# Reading a minibinder's interface with nicotinate phosphoribosyltransferase

The starting design is a 94-residue minibinder that rests its β-sheet against nicotinate phosphoribosyltransferase from Clostridium. All structures and outcomes here come from computation, not measurement.

Target sequence, possibly a single domain: MVYYKYKKEKLESKFSESKVFLLKIKECIKRNPDGTDDIIDEAMISYFNSFCEFIIDMCETYLVTTENYIPNKSGPEIIELSSDFGFISKQDLKKLQSIVKIRNRYTHDYYQRKLARERIIKICKTELCFLQIFLNISEEKIYLELR

Starting binder: MSEEVRRIAEEFFDRKGLPFRAYEKKNANGIPSLKVELPDGSFSITIVYHPEEGQYTFFLRISDYGVFRFVVPGDADLEEILEKLVEIAEEELQ

Folding the sequences together gives this model.
Amino acid sequence: MVYYKYKKEKLESKFSESKVFLLKIKECIKRNPDGTDDIIDEAMISYFNSFCEFIIDMCETYLVTTENYIPNKSGPEIIELSSDFGFISKQDLKKLQSIVKIRNRYTHDYYQRKLARERIIKICKTELCFLQIFLNISEEKIYLELR
Amino acid sequence: MSEEVRRIAEEFFDRKGLPFRAYEKKNANGIPSLKVELPDGSFSITIVYHPEEGQYTFFLRISDYGVFRFVVPGDADLEEILEKLVEIAEEELQ
């Protein structure tokens, strides 16, 4: 029997790691403001990818802790379901789904990879505050469900 | 939630000698679930059947620890799964 654990201690570690991902993205922007260092940009994209996994993981965690999880759903579908159950606002839903879908295009769509890469770099430069707010709200809401 | 799932769960907890409350609830999307909880709040089990997926999701909630999520086939032996969930709960509560 295969099962998954959503322990409070592991969640604290996940939130701590995700804060580091955002700090590292910010550091990459400071060190490469003109975008001329591809090594720094690749590191930044890697941290962005890890944060996208965190977004999906927190949406899933909320669905599990509220006992509303539905198996066999994609990342964007998990985000949508979490909005249906009040985890993320309807206003934020489209933006979060778009961010994750752009990451998916970068990872899996050879034809769109270059355009997706440029879009990711722009998100990192313009949307850090939005991502930080998501992190803070998700931490608060999930801990409330686990009390 | 089907009457058979409820009967199996109630008979299981009766045989274990565990006091329990069992009740149905619906989520915001109208998906029914059966929740079985102990009066002392130590753990609870929630059973959801997903007809389109043909699967069950079981949630084992253990007080002050967290939640376990199990996805099993729709033809799974529910008593066998409940036995395992209680074993996990008892181990984690020690």
């Amino acid at each position: 029997m295969v099962y998954y654990k959503y322990k409070k201690e592991k969640l604290e570690s996940k939130f701590s790691e995700s804060k580091v991902f955002l700090l590292k993205i910010k550091e990459c922007i400071k060190r490469n403001p003109d975008g001329t260092d591809d090594i720094i940009d690749e590191a930044m994209i890697s941290y962005f990818n890890s944060f996208c996994e965190f977004i999906i993981d927190m949406c899933e965690t909320y669905l599990v802790t509220t006992e509303n999880y539905i198996p066999n759903k994609s990342g964007p579908e998990i985000i949508e379901l979490s909005s249906d159950f009040g985890f993320i606002s309807k206003q934020d839903l489209k933006k979060l789904q778009s961010i994750v879908k752009i990451r998916n295009r970068y990872t899996h769509d050879y034809y769109q990879r270059k355009l997706a890469r440029e879009r990711i770099i722009k998100i990192c430069k313009t949307e850090l505050c939005f991502l930080q707010i998501f992190l803070n709200i998700s931490e608060e809401k999930i801990y409330l469900e686990l009390r | 939630m089907s009457e058979e799932v409820r009967r199996i769960a109630e008979e299981f907890f009766d045989r274990k000698g565990l006091p329990f409350r069992a009740y149905e609830k619906k989520n915001a999307n109208g998906i029914p679930s059966l929740k079985v909880e102990l009066p002392d709040g130590s753990f609870s089990i929630t059973i959801v059947y997903h007809p389109e997926e043909g699967q069950y999701t079981f949630f084992l909630r253990i007080s002050d620890y967290g939640v376990f999520r199990f996805v099993v086939p729709g033809d799974a032996d529910l008593e066998e799964i409940l036995e395992k969930l209680v074993e996990i709960a008892e181990e984690e509560l020690q």

The binder's fifth strand pairs with the target backbone at Y4, Y6 and K8. Its sheet covers the target from V64 to K73, and its second helix lies against target M1 and Y3. Each mutant is compared with the baseline, the best design so far. Swaps are always in the binder and carry forward only where stated.

## 1. F68W

Binder F68, on strand 5, rests against target Y3 and K5. Could F68W give the binder a tighter hold?

Prediction: No, the hold stays similar. Tryptophan keeps both contacts and reaches target K7, but phenylalanine seems to cover this surface well enough.

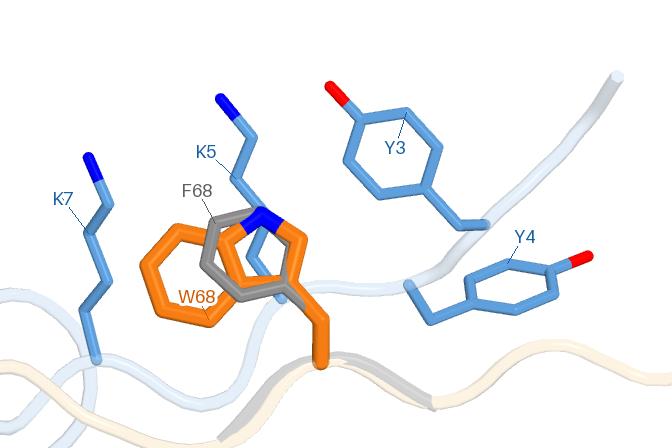
F68W, with the old side chain gray, the new one orange, and target Y3, Y4, K5 and K7 blue. Dashes in these pictures mark polar contacts in a single prediction; some don't hold up in repeat predictions, and the text doesn't count them.

## 2. K25Y+R61F

Binder K25 and R61 form salt bridges with target E67, and R61 also hydrogen-bonds to the target backbone at T65 and E145. Is the effect of K25Y+R61F on affinity positive, negative, or null?

Prediction: Strongly negative. No reliable binding arrangement emerges. Removing positive charges around the glutamate is a likely cause, though neither swap is tested alone.

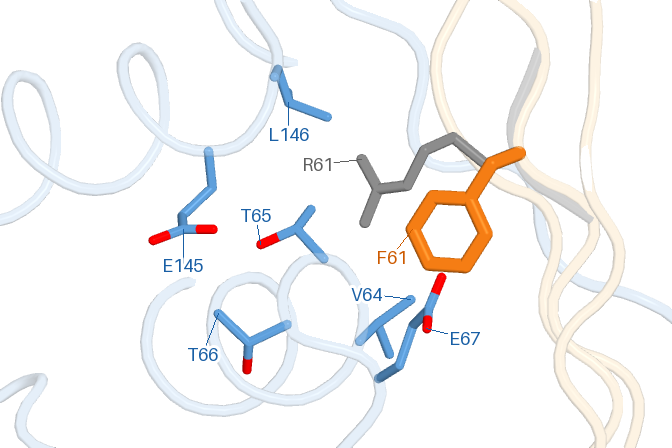
R61F laid onto the baseline's pose, near target T65, E67 and E145.

## 3. Y65W

Binder Y65 touches and hydrogen-bonds to target K7, while its backbone pairs with target K8. True or false: relative to the baseline, Y65W would favor binding.

Prediction: False; binding would be about the same. Only the backbone bond remains, suggesting that the tyrosine's side-chain contacts contribute little.

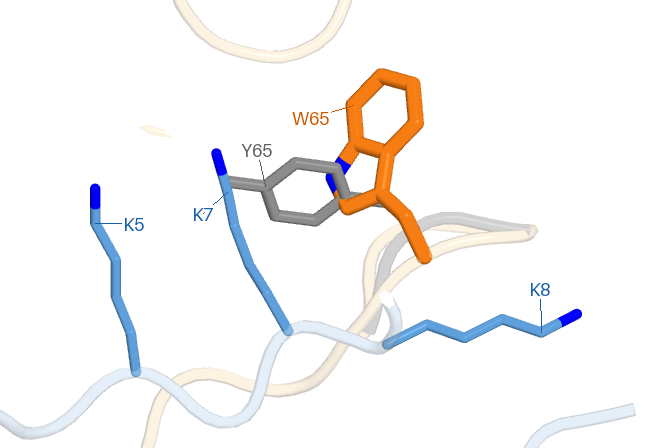
Y65W beside target K5, K7 and K8.

## 4. R69Y+I88L

Binder R69 pairs with target Y4, lies against target Y4, V64 and Y69, and hydrogen-bonds to target Y6 and Y69. Binder I88, on helix 2, touches target Y3. Could R69Y+I88L tighten the hold?

Prediction: No, a looser hold. The tyrosine keeps the pairing and packing but drops the side-chain hydrogen bonds, and the leucine has no lasting contact. Binder H50 and E53 also leave target P71, so the ring may shift how the sheet sits.

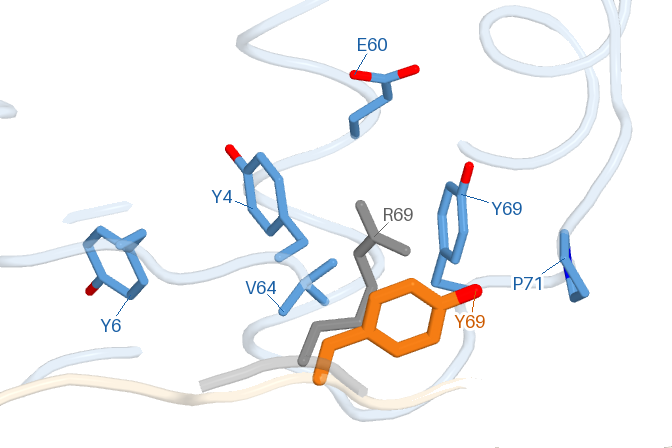
R69Y among target Y4, Y6, V64 and Y69.

## 5. N29V+R69W

Binder N29, in a loop, touches target F85, while binder R69 sits among the target's tyrosines. Is the effect of N29V+R69W on affinity positive, negative, or null?

Prediction: Strongly negative. Valine still meets target F85, but tryptophan lacks arginine's side-chain hydrogen bonds, and binder F68 and F70 lose target Y3 and M1, respectively. A ring at binder position 69 again looks awkward, although valine may share the blame.

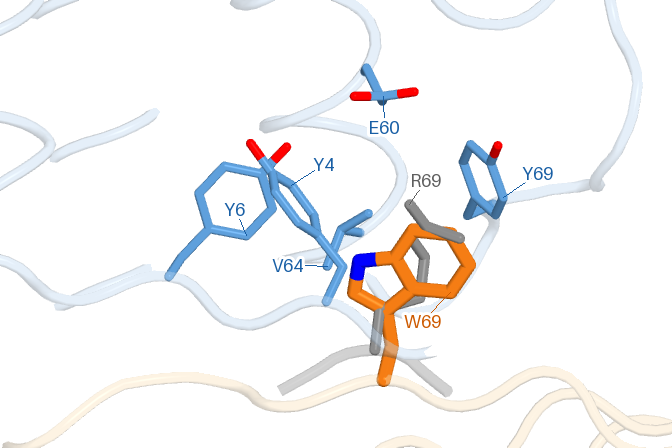
R69W among target Y4, Y6, V64 and Y69.

## 6. Q55G

Binder Q55, on strand 4, hydrogen-bonds to target N72. True or false: Q55G would favor binding.

Prediction: False; it would disfavor binding. The bond disappears, and binder E53 lets go of target P71 and K73. Flexible glycine may loosen this whole corner of the sheet.

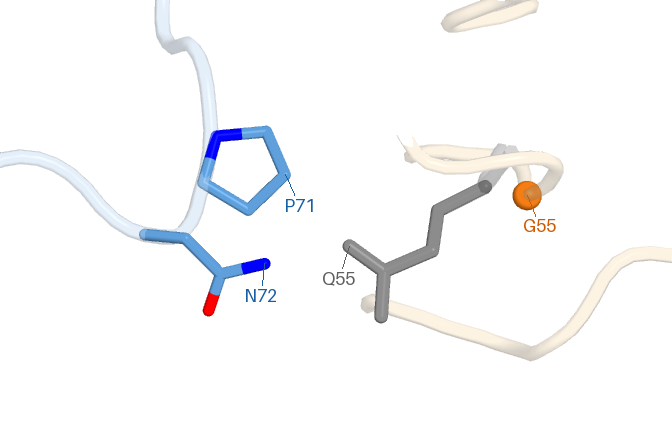
Q55G beside target P71 and N72.

## 7. F59K

Binder F59, on strand 4, nestles against target V64, E67 and Y69. Could F59K give a tighter hold?

Prediction: No, a far looser hold. The binder cannot be placed with confidence. Despite the nearby glutamate, this spot probably needs nonpolar packing, and burying a charge is costly.

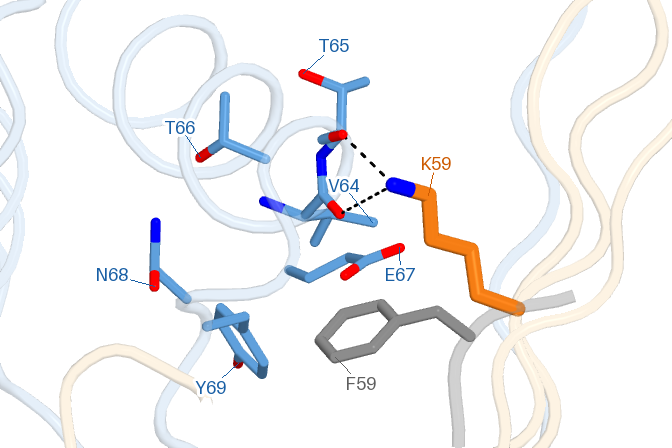
F59K near target V64, E67 and Y69.

## 8. E53Q+R69K

Binder E53, in a loop, touches target P71 and forms a salt bridge with target K73. Binder R69 hydrogen-bonds to target Y6 and Y69. Is the effect of E53Q+R69K on affinity positive, negative, or null?

Prediction: Null. Those polar links vanish while the packing stays. New salt bridges, from the lysine to target E60 and from binder E92 to target K5, may compensate.

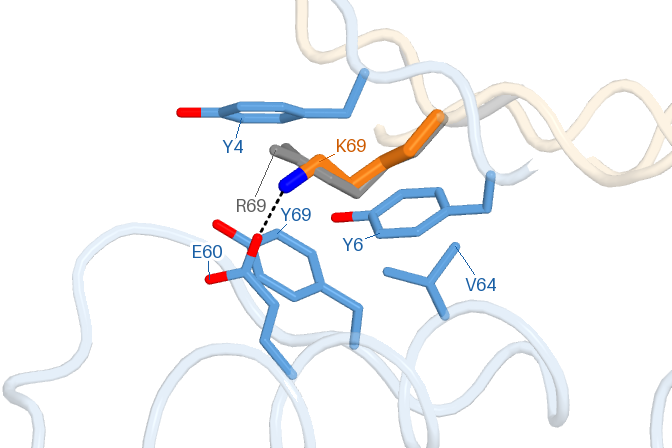
R69K near target Y4, Y6, E60 and Y69.

## 9. V71L+K84I

Binder V71, on strand 5, touches target P71, and binder K84, on helix 2, touches target M1. True or false: V71L+K84I would favor binding.

Prediction: False; it would disfavor binding. Isoleucine retains target M1, but leucine trades target P71 for a backbone bond with target V2, and binder Q55 loses target N72. The pair may pull the sheet from that target loop.

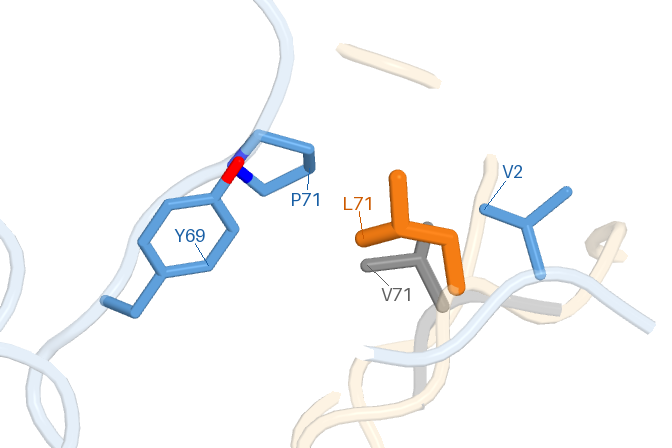
V71L near target V2, Y69 and P71.

## 10. H50V+F70L

Binder H50, on strand 3, covers target I70 and P71, while binder F70, on strand 5, covers target M1 and Y3. Could H50V+F70L tighten the hold?

Prediction: No, a much looser hold. The modelled complex is too uncertain to read contacts from. Shrinking both side chains may thin the packing at separate patches simultaneously.

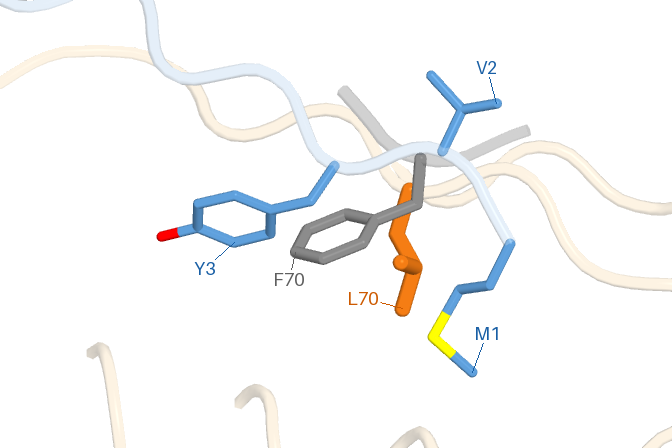
F70L beside target M1, V2 and Y3.

## 11. T46H

Binder T46, on strand 3, touches and hydrogen-bonds to target E67. Is the effect of T46H on affinity positive, negative, or null?

Prediction: Strongly negative. No dependable pose is found. Histidine is probably too bulky for a site where binder K25, K35 and R61 already surround the glutamate.

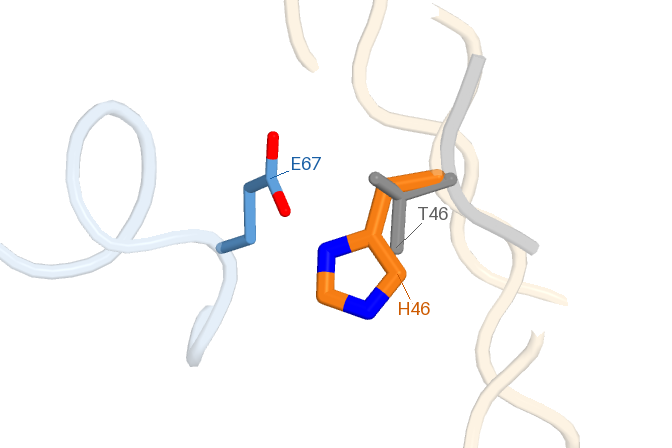
T46H laid onto the baseline's pose, beside target E67.

## 12. Q55W+K84W

Binder Q55 bonds to target N72, and binder K84 rests on target M1. True or false: Q55W+K84W would favor binding.

Prediction: False; it would greatly disfavor binding. The binder's placement becomes uncertain. Either large ring could crowd its edge of the interface, and their effects cannot be separated.

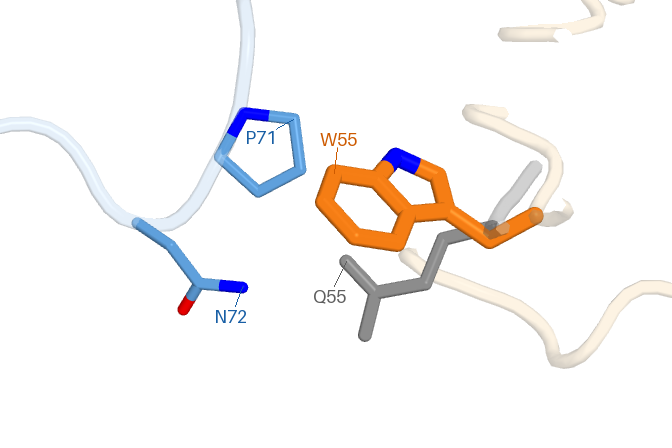
Q55W beside target P71 and N72.

## 13. H50L+R69A

Binder H50 lies on target I70 and P71, and binder R69 reaches target Y4, Y6, V64 and Y69. Could H50L+R69A give a tighter hold?

Prediction: No, the hold stays similar. Leucine preserves histidine's contacts, while alanine keeps the backbone bond to target Y4 and touches target V64. Arginine's side-chain hydrogen bonds thus look dispensable, pointing to bulk as the earlier rings' problem. The bond from binder Q55 to target N72 also goes without net cost.

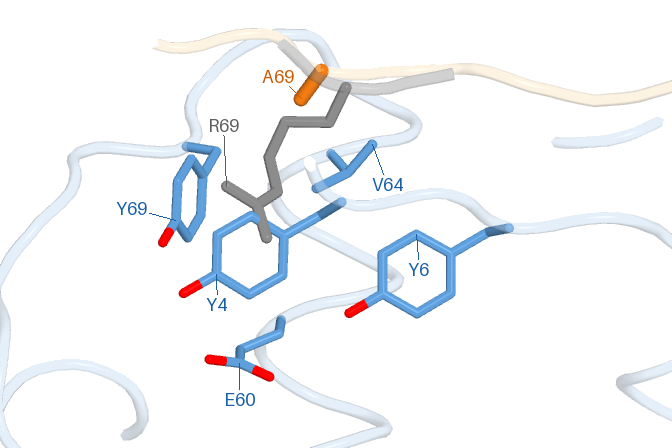
R69A among target Y4, Y6, V64 and Y69.

## 14. T57V

Binder T57, on strand 4, only grazes target Y69 and P71. Is the effect of T57V on affinity positive, negative, or null?

Prediction: Positive, and this mutant becomes the baseline. Valine settles against both residues. Exchanging a hydroxyl for a methyl preserves the shape and probably suits these largely nonpolar rings better. Elsewhere, binder V71 pairs with target V2 and binder E92 bridges to target K5, while binder I81 leaves target M1.

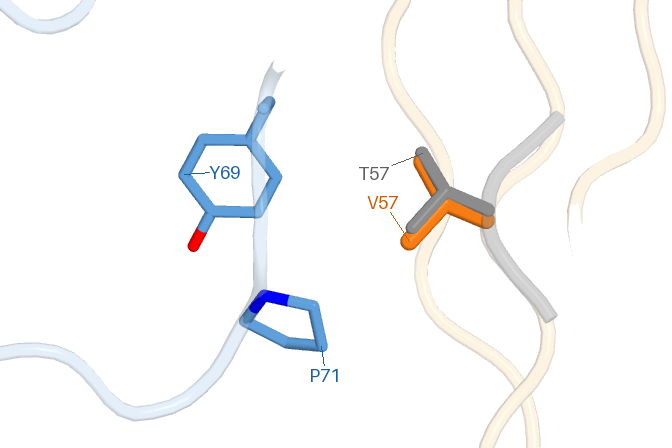
T57V beside target Y69 and P71.

## 15. N29L

In this baseline, binder N29 just brushes target I70 and F85. True or false: N29L would favor binding.

Prediction: True, and the swap carries forward. Leucine lies against target D84 and F85, plausibly giving the loop a better hydrophobic contact, although binder V71 loses its bond to target V2. The earlier valine came with R69W, so it offers no clean comparison.

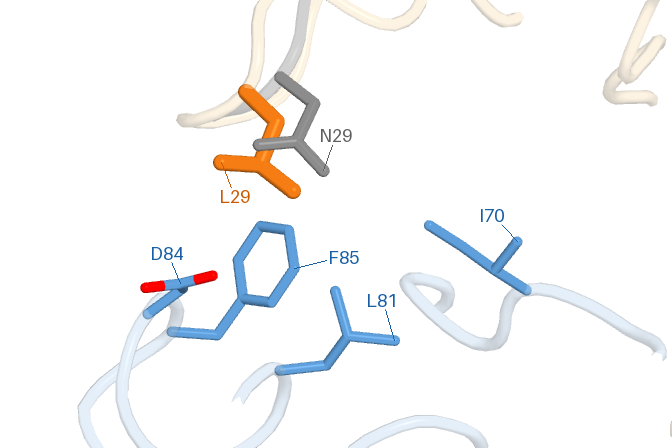
N29L near target I70, L81, D84 and F85.

## 16. Y65E+L85I

Binder Y65 now touches target K5 and K7 and hydrogen-bonds to the former. Binder L85, on helix 2, has no consistent target contact. Could Y65E+L85I tighten the hold?

Prediction: Yes, a tighter hold, and both swaps enter the baseline. The new glutamate and binder E92 form salt bridges with target K7. The isoleucine skims target M1, and binder I88 meets target Y3, while binder L29 leaves target D84. Charge pairing, a better-seated helix or both may explain the gain.

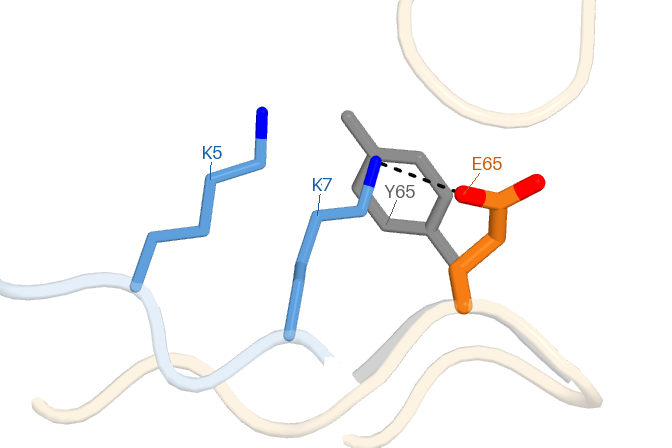
Y65E beside target K5 and K7.

## 17. S63P+E65Y

Binder S63, in a loop, makes no lasting target contact, while binder E65 bridges to target K7. Is the effect of S63P+E65Y on affinity positive, negative, or null?

Prediction: Positive, and both swaps are kept. The restored tyrosine hydrogen-bonds to target K7 and pairs with target K8. Proline hardly reaches target L146 and R147, but neighboring binder D64 gains backbone bonds to both and a salt bridge with target K8. Binder V57 loses target Y69. Proline may stiffen the loop in a useful shape, though its effect is not isolated.

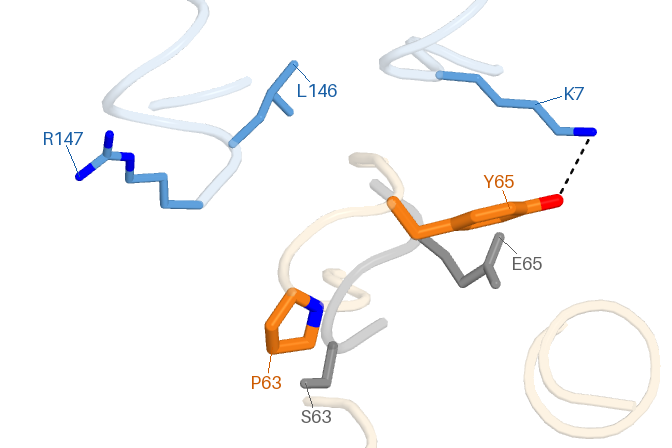
S63P+E65Y near target K7, L146 and R147.

## 18. D64N+V67L

Binder D64 engages target K8, L146 and R147. Binder V67, on strand 5, pairs with target Y6 and touches target V64 and T65. True or false: D64N+V67L would favor binding.

Prediction: False; it would disfavor binding. Leucine keeps valine's contacts, but asparagine loses the salt bridge and backbone bonds, and binder E92 loses target K7. The missing charge is a plausible cause, though leucine's extra bulk could contribute.

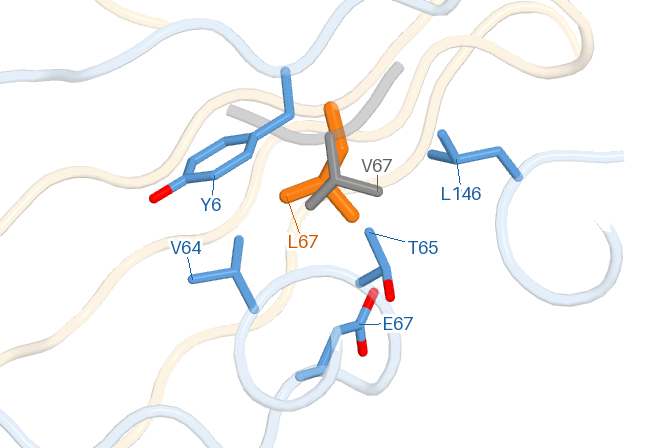
V67L near target Y6, V64 and T65.

## What this target wants

The best design overall is mutant 17, which differs from the start by N29L+T57V+S63P+L85I. It is predicted to bind far better, with a confidently modelled interface.

Final binder: MSEEVRRIAEEFFDRKGLPFRAYEKKNALGIPSLKVELPDGSFSITIVYHPEEGQYVFFLRIPDYGVFRFVVPGDADLEEILEKIVEIAEEELQ

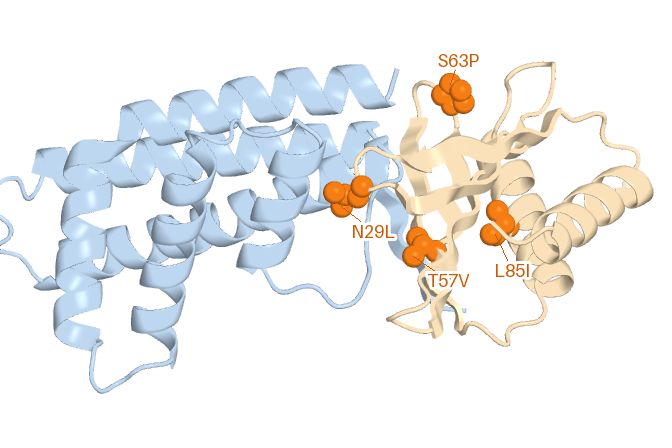
The final complex, with the target pale blue, the binder pale orange, and side chains that differ from the start as orange spheres.

The predictions favor a binder whose positions 65, 67 and 69 pair with the target's N-terminal backbone. Side chains at 65 and 69 have some freedom, although both mutants with a ring at 69 fare worse. Around target E67, they favor positive binder residues K25, K35 and R61 alongside a small, polar T46.

Nonpolar packing is favored from binder F59 on target V64 and Y69, binder V57 on target P71, and binder L29 on target F85. Paired swaps suggest, less firmly, keeping the binder's P63, D64, F70 and V71, with histidine or leucine at 50. In the binder, the predictions argue against lysine at 59, histidine at 46, glycine at 55, and tryptophans at 55 and 84 together.